Nanobody variants against Cylas formicarius odorant binding protein 33

The nanobody covers a mostly helical surface of odorant binding protein 33 from Cylas formicarius, where aromatic side chains lie among polar and charged ones beside a short loop. All structures and binding effects described here are computed, and none has been measured.

Target sequence: MKTTILVCTVLLGYVVAAPQYTAEYFKVHQECQADSKYLISDMTVFQELEYEKKKPSEVKIPSNFNDHMFCMYNKLGIVDDKGKINESVAVDKLKSFFEKPSSSATIVAECSASASASTGAAAVSGAFYFCLLESFA

Starting nanobody: QVQLQESGGGLVQAGGSLRLSCAASGFTSGIQATGWYRQAPGKEREFVAAISKGGETDYADSVKGRFTISRDNAKNTVYLQMNSLKPEDTAVYYCAALKNSGDDYSEYWGQGTQVTVSS

The predicted pose of the binder on its target:
Amino acid sequence: MKTTILVCTVLLGYVVAAPQYTAEYFKVHQECQADSKYLISDMTVFQELEYEKKKPSEVKIPSNFNDHMFCMYNKLGIVDDKGKINESVAVDKLKSFFEKPSSSATIVAECSASASASTGAAAVSGAFYFCLLESFA
Amino acid sequence: QVQLQESGGGLVQAGGSLRLSCAASGFTSGIQATGWYRQAPGKEREFVAAISKGGETDYADSVKGRFTISRDNAKNTVYLQMNSLKPEDTAVYYCAALKNSGDDYSEYWGQGTQVTVSS
């Protein structure tokens, strides 16, 4: 049945899973989009990365993408102004995004270590997003 | 495309209740969250409440305990139950939805419904 469903959905070009946003994530997204510094005017970047599962190298990444992700993660309490990641907050706020929510702590810890090598809060936030993206639903 | 239509606004005395509805039509699969915002004359639009596809909710501090957001998936409708209304709740209430699907990642807004709370 699962194999048959996958064959049927190929005609529609569907990917079955996508990350589940929270109500808080929705609120923060709208707040960040209201500020021209953080606004992503062409939202297809998120569609391509999160729904279509394209590799970042295949996607036109807006020049302010890191700033947008910093706005998101800062307002969620995940990344502070100095670029320090709060891993327990990240697990709490982002668990619903992952294919395997039970693995959230491991995923967050690995991506936090990787992203923290970046310089500056925006670069940390973007690197964190792209690392986590590999594990999104 | 998604269309959002608010209804249920009106005039009510302080202490009263109203229930707002936000009916979604069109290609509604892919909606990840739906929420309510409000705007009083001469003021900035402010967040009221939101509900995610998975049912998780969030509320502005000014409405916690008085307002409840809920969803009826069969009707593609999100509700805002507003109890213990105060004159400061007077505003145009807007429904908004965030969609993420294979060919659409967009914000959708309704036209708004007026809520007036008299003292």

Numbering runs sequentially along each chain and follows no antibody scheme. Every mutation is in the binder, and each trial is compared with the current lead, the best design up to that point.

Trial 1. G to R at position 102, in CDR3, gives a better predicted binder. The glycine backbone hydrogen-bonds to target Q47, whereas arginine lies against target Y51, and binder E107 gains contact with target M43. Covering the aromatic ring with a long side chain may account for the gain. This variant becomes the current lead.

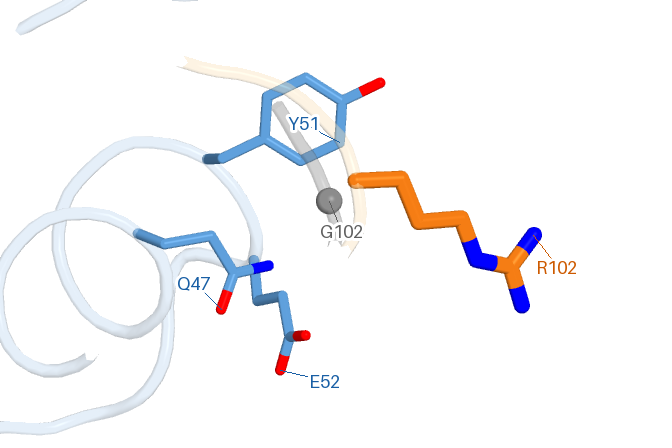
G to R at position 102 near target Q47, Y51 and E52, with the old side chain gray, the new one orange and target residues blue. In every panel, a dashed line is a polar contact in that particular model; the text counts only contacts that most of the models share.

Trial 2. With S to D at position 101, in CDR3, computed binding stays about the same. Serine only grazes target Q47 and Y51, while aspartate rests against Y51. The closer contact brings no evident benefit, so serine stays.

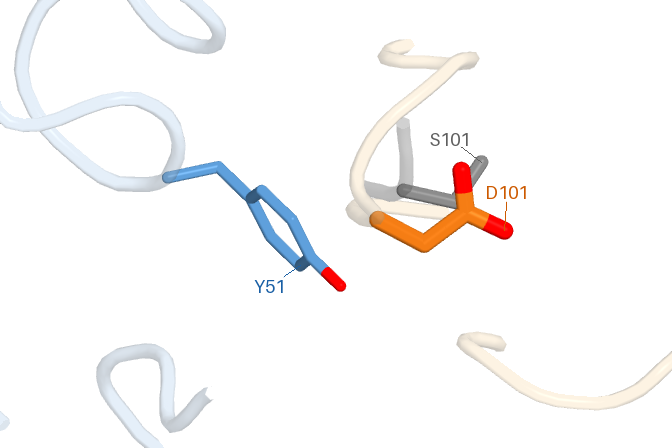
S to D at position 101 beside target Y51.

Trial 3. T to M at position 34 (CDR1), E to I at position 56 (CDR2) and Y to I at position 105 (CDR3) are together predicted to weaken binding greatly. In the current lead, the first two residues make only slight contact, but binder Y105 hydrogen-bonds to target Y21 and nestles among Y21, M43, F46 and Q47. The variant cannot be placed reliably on the target. Losing that ring is a plausible cause, though the three effects cannot be separated. None is kept.

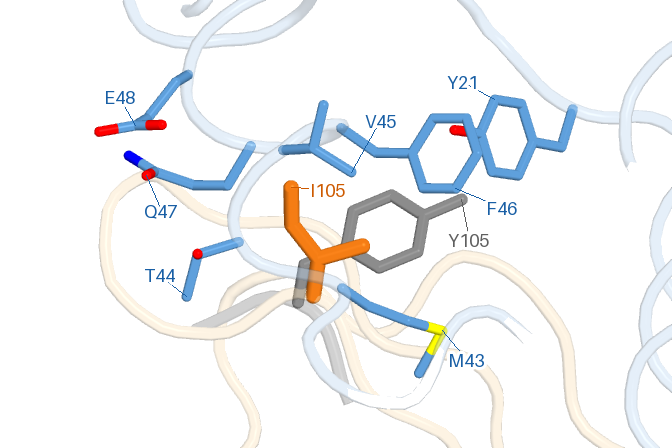
Y to I at position 105, overlaid on the earlier pose, with target Y21, M43, F46 and Q47.

Trial 4. D to G at position 103, in CDR3, leaves predicted affinity essentially unchanged. Aspartate sits near the like charge of target E52, while glycine just brushes target Q47. Binder Y105 gains contact with target H29, but binder E107 loses its hydrogen bond to H29 and its contact with target M43. These losses may offset any relief of repulsion, and the current lead stands.

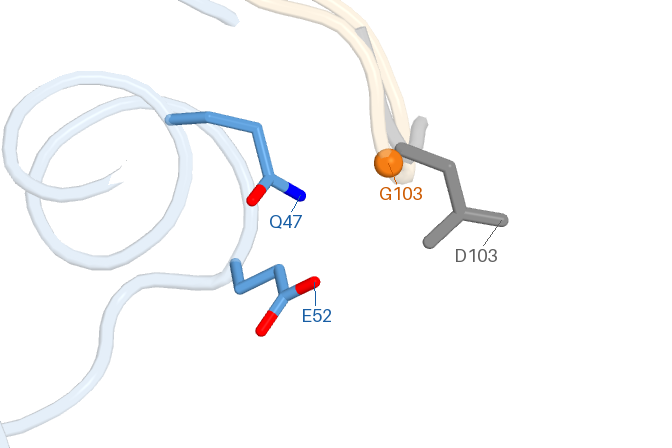
D to G at position 103 with target Q47 and E52.

Trial 5. After E to N at position 107, in CDR3, computed binding goes up. Glutamate hydrogen-bonds to target H29 and touches Q30, Q33 and M43; asparagine instead hydrogen-bonds to target Q30. A neutral amide may be cheaper to shield from water than a carboxylate, even though it covers less surface. The mutation is carried forward.

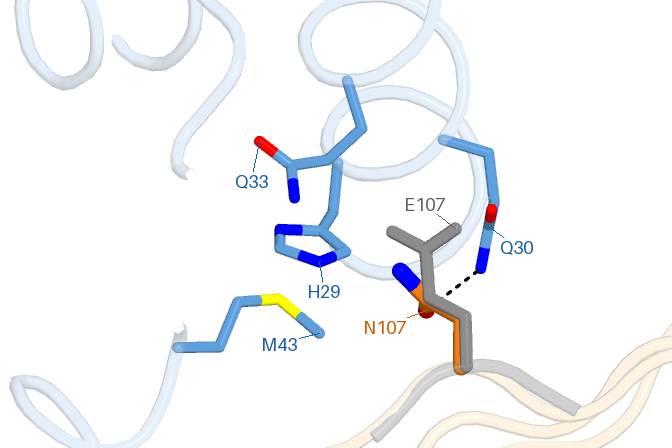
E to N at position 107 among target H29, Q30, Q33 and M43.

Trial 6. N to S at position 107 makes a much poorer predicted binder. The smaller serine keeps the hydrogen bond to target Q30, and binder N100 even gains one to target Y21. The contacts do not explain the drop. Asparagine is retained.

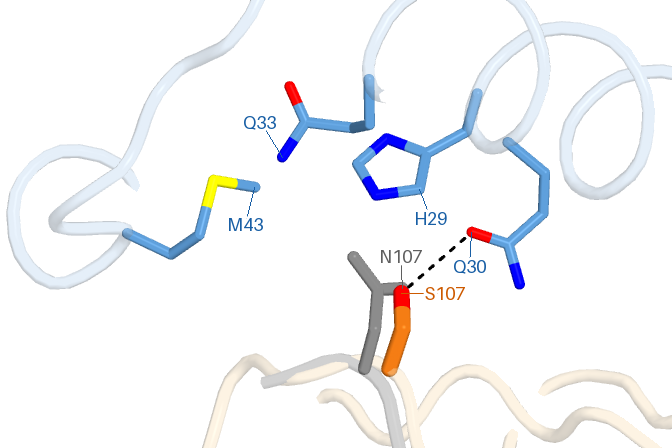
N to S at position 107 among target H29, Q30, Q33 and M43.

Trial 7. Q to I at position 32, in CDR1, is computed to be unfavorable. Both residues lie against target Y21, but binder E56 loses its packing against target A23. The branched isoleucine may subtly alter how the binder sits. Glutamine stays.

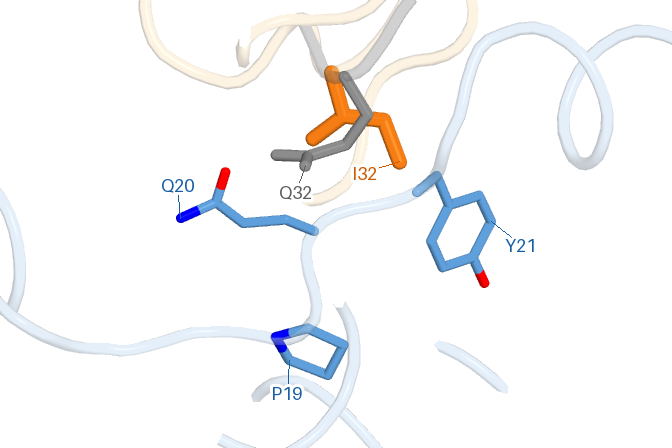
Q to I at position 32 beside target P19, Q20 and Y21.

Trial 8. With E to L at position 56, in CDR2, predicted affinity decreases sharply. Glutamate touches target A23 and hydrogen-bonds to its backbone, while the variant has no dependable modelled complex. A leucine side chain cannot make that bond, which suggests that the site needs a polar acceptor. The mutation is dropped.

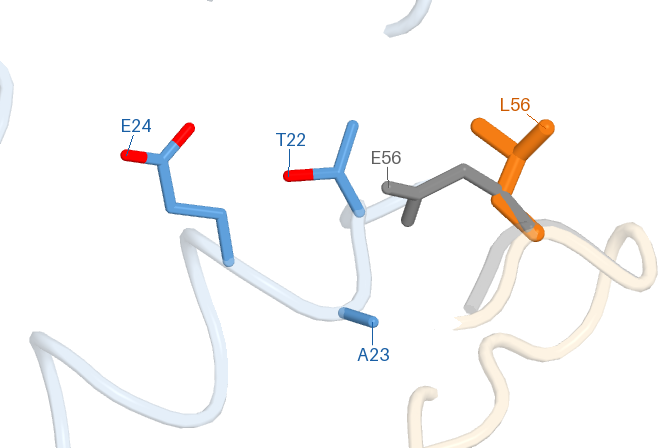
E to L at position 56, overlaid on the earlier pose, with target T22, A23 and E24.

Trial 9. When D to V at position 58 (CDR2) joins S to P at position 101 (CDR3), computed binding goes down. Valine touches target A23, E24 and K27 but cannot keep aspartate's salt bridge to K27. The binder shifts, and proline meets target Y21, Y25, F26 and H29. Binder Q32 and R45 gain hydrogen bonds, while binder A50 and S52 lose their hold on target T22, A23 and F26. Unseating CDR2 may outweigh the new contacts, and either mutation could be responsible. Neither is kept.

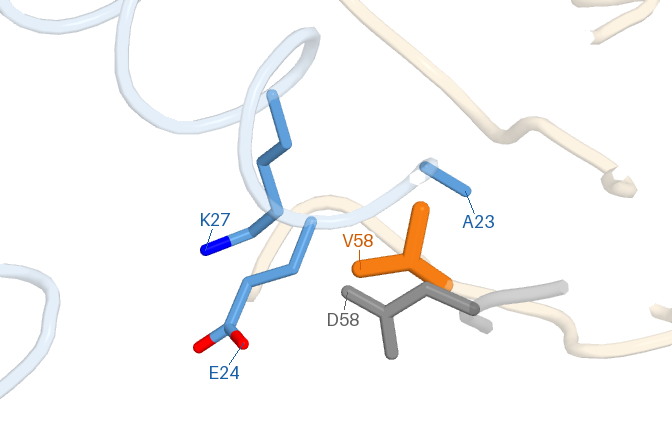
D to V at position 58 with target A23, E24 and K27.

Trial 10. Q to M at position 32, R to F at position 102 and Y to S at position 105 together yield a far poorer predicted binder. The original residues contact target Y21, Y51 and the patch around F46, respectively, and the variant's placement is too uncertain to assign contacts. As in trial 3, removal of the ring at binder position 105 is a suspect but is not isolated. The current lead remains.

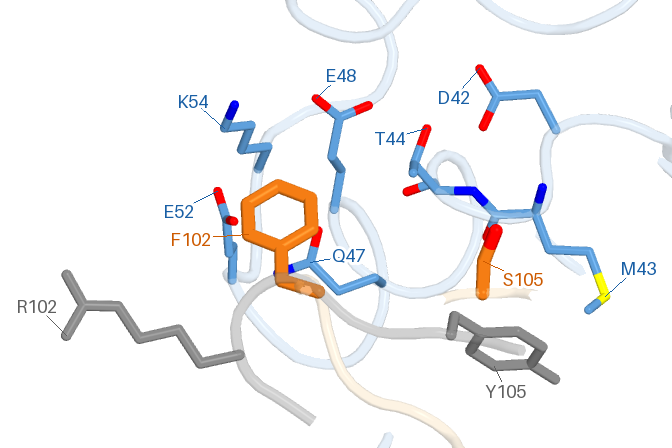
Y to S at position 105 and R to F at position 102, overlaid on the earlier pose, with target M43, Q47, E48 and E52.

Trial 11. A to V at position 96 and R to T at position 102, both in CDR3, are computed to be roughly neutral. Valine reaches target F26 more fully than alanine, while threonine gives up most of arginine's contact with target Y51. A gain and a loss may cancel, and the pair is set aside.

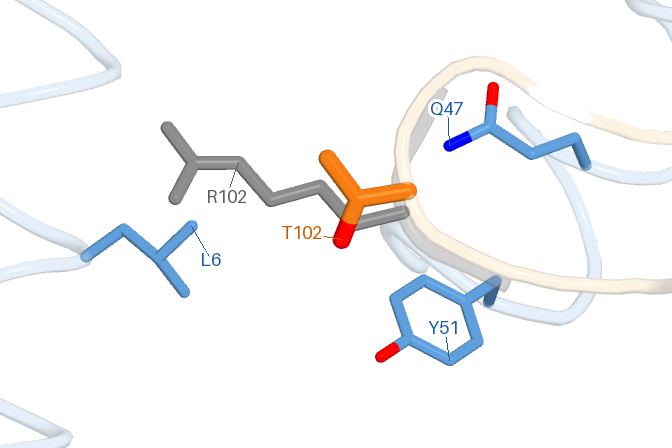
R to T at position 102 with target L6, Q47 and Y51.

Trial 12. N to Q at position 100, in CDR3, has little effect on predicted affinity. Both amides merely skim target Y21, F46, E50 and Y51, so the extra length appears to find no firm partner. Glutamine is not adopted.

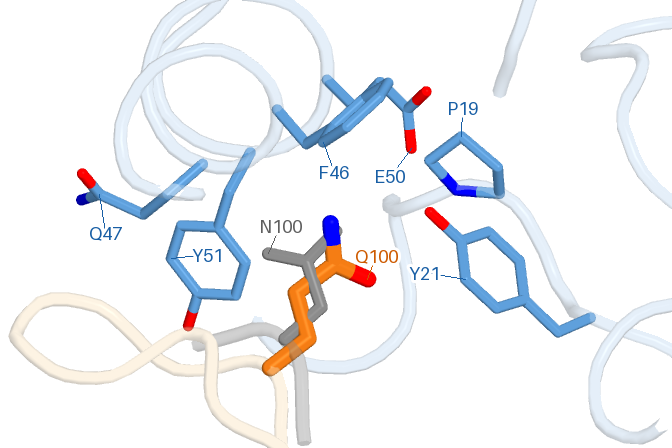
N to Q at position 100 near target Y21, F46, E50 and Y51.

Trial 13. D to H at position 58, N to A at position 100 and N to S at position 107 are together predicted to strengthen binding. Histidine stays against target A23 and E24 without the salt bridge to K27, and serine keeps the bond to target Q30. Alanine settles against target Y51 and forms a backbone hydrogen bond to it. Binder R102 now bonds to the backbone of Y51, and binder Y105 also touches that residue. This closer fit may explain why the set succeeds despite serine's poor showing alone, but no single mutation can be credited. All three enter the current lead.

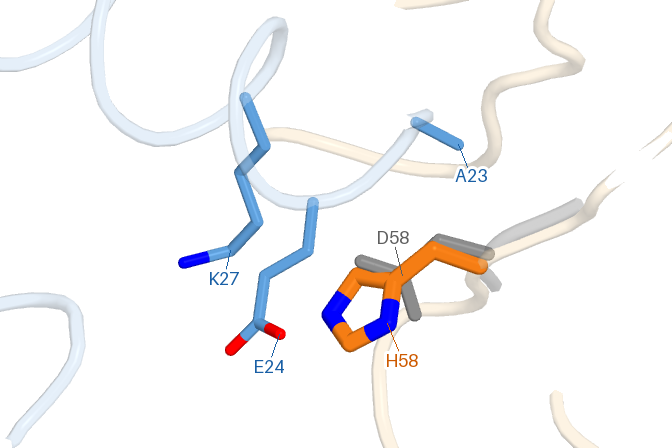
D to H at position 58 with target A23, E24 and K27.

Trial 14. With H to D at position 58 and Y to F at position 105, computed binding holds about level. Aspartate restores the salt bridge to target K27. Phenylalanine keeps the ring's packing but loses the hydrogen bond to target Y21. Binder Q32 also loses contact with Y21, and binder A100 its bond to target Y51. The ring seems to matter more than its hydroxyl, although the salt bridge could mask a cost. The current lead is unchanged.

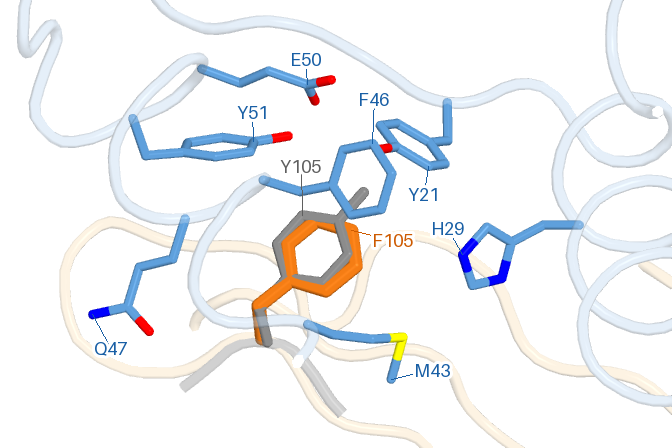
Y to F at position 105 among target Y21, M43, F46, Q47 and Y51.

Trial 15. With E to D at position 56 and S to N at position 107, predicted affinity increases. The shorter acid keeps the bond to the backbone of target A23 and adds contact with T22, while binder H58 reaches target K27. Asparagine bonds to target Q30 as serine does. Trial 6 suggests that asparagine contributes, and a snugger CDR2 may help too. Both mutations are carried forward.

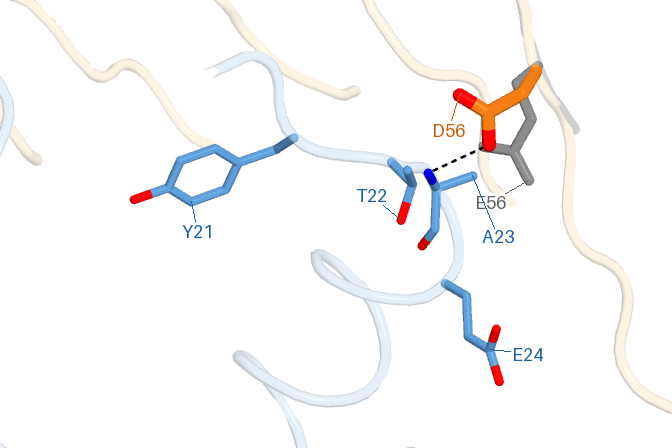
E to D at position 56 beside target Y21, T22, A23 and E24.

Trial 16. A to T at position 100 is predicted to weaken binding. Threonine keeps alanine's contacts, adds a hydrogen bond to target Y51 and touches target Y21. Binder Y105 gains a bond to target E50 but no longer packs against Y21. The branched side chain may disturb aromatic packing that is worth more than the added bonds. Alanine stays.

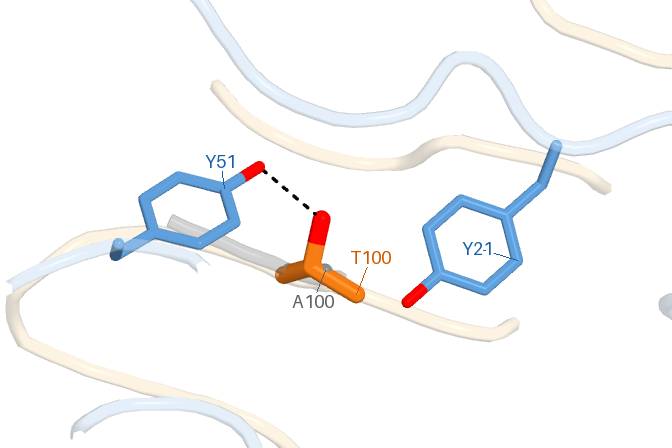
A to T at position 100 with target Y21 and Y51.

The best design comes from trial 15 and is a far better predicted binder than the start, with a confidently modelled interface. It carries E to D at position 56, D to H at position 58, N to A at position 100, G to R at position 102 and E to N at position 107.

Final nanobody: QVQLQESGGGLVQAGGSLRLSCAASGFTSGIQATGWYRQAPGKEREFVAAISKGGDTHYADSVKGRFTISRDNAKNTVYLQMNSLKPEDTAVYYCAALKASRDDYSNYWGQGTQVTVSS

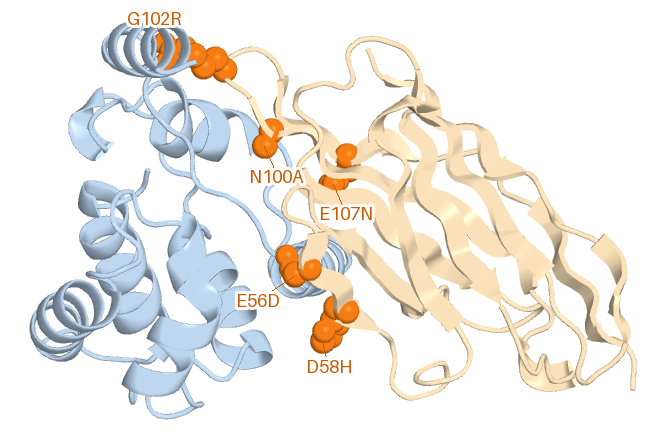
The final complex, with the target pale blue, the binder pale orange and side chains that differ from the start as orange spheres.

The predictions favor a binder that covers the target's aromatic residues and anchors the edges with hydrogen bonds. Binder A33, Y37, A50 and L98 surround target F26, though none is varied here. In CDR3, the favored combination has an aromatic ring at position 105 against target Y21, M43 and F46, with a small residue at 100 and a long one at 102 against target Y51. Asparagine at binder position 107 suits target Q30, and glutamine at 32 suits target Y21. In CDR2, an acid at 56 holds the backbone of target A23, while 58 appears to accept histidine or aspartate, so the salt bridge seems optional.

The predictions argue against an aliphatic residue at binder position 56, isoleucine at 32, threonine at 100, a lone change to serine at 107 and, on evidence from combined mutations only, removal of the ring at 105. Extra contacts alone are no assurance of better computed binding, particularly when they displace existing packing.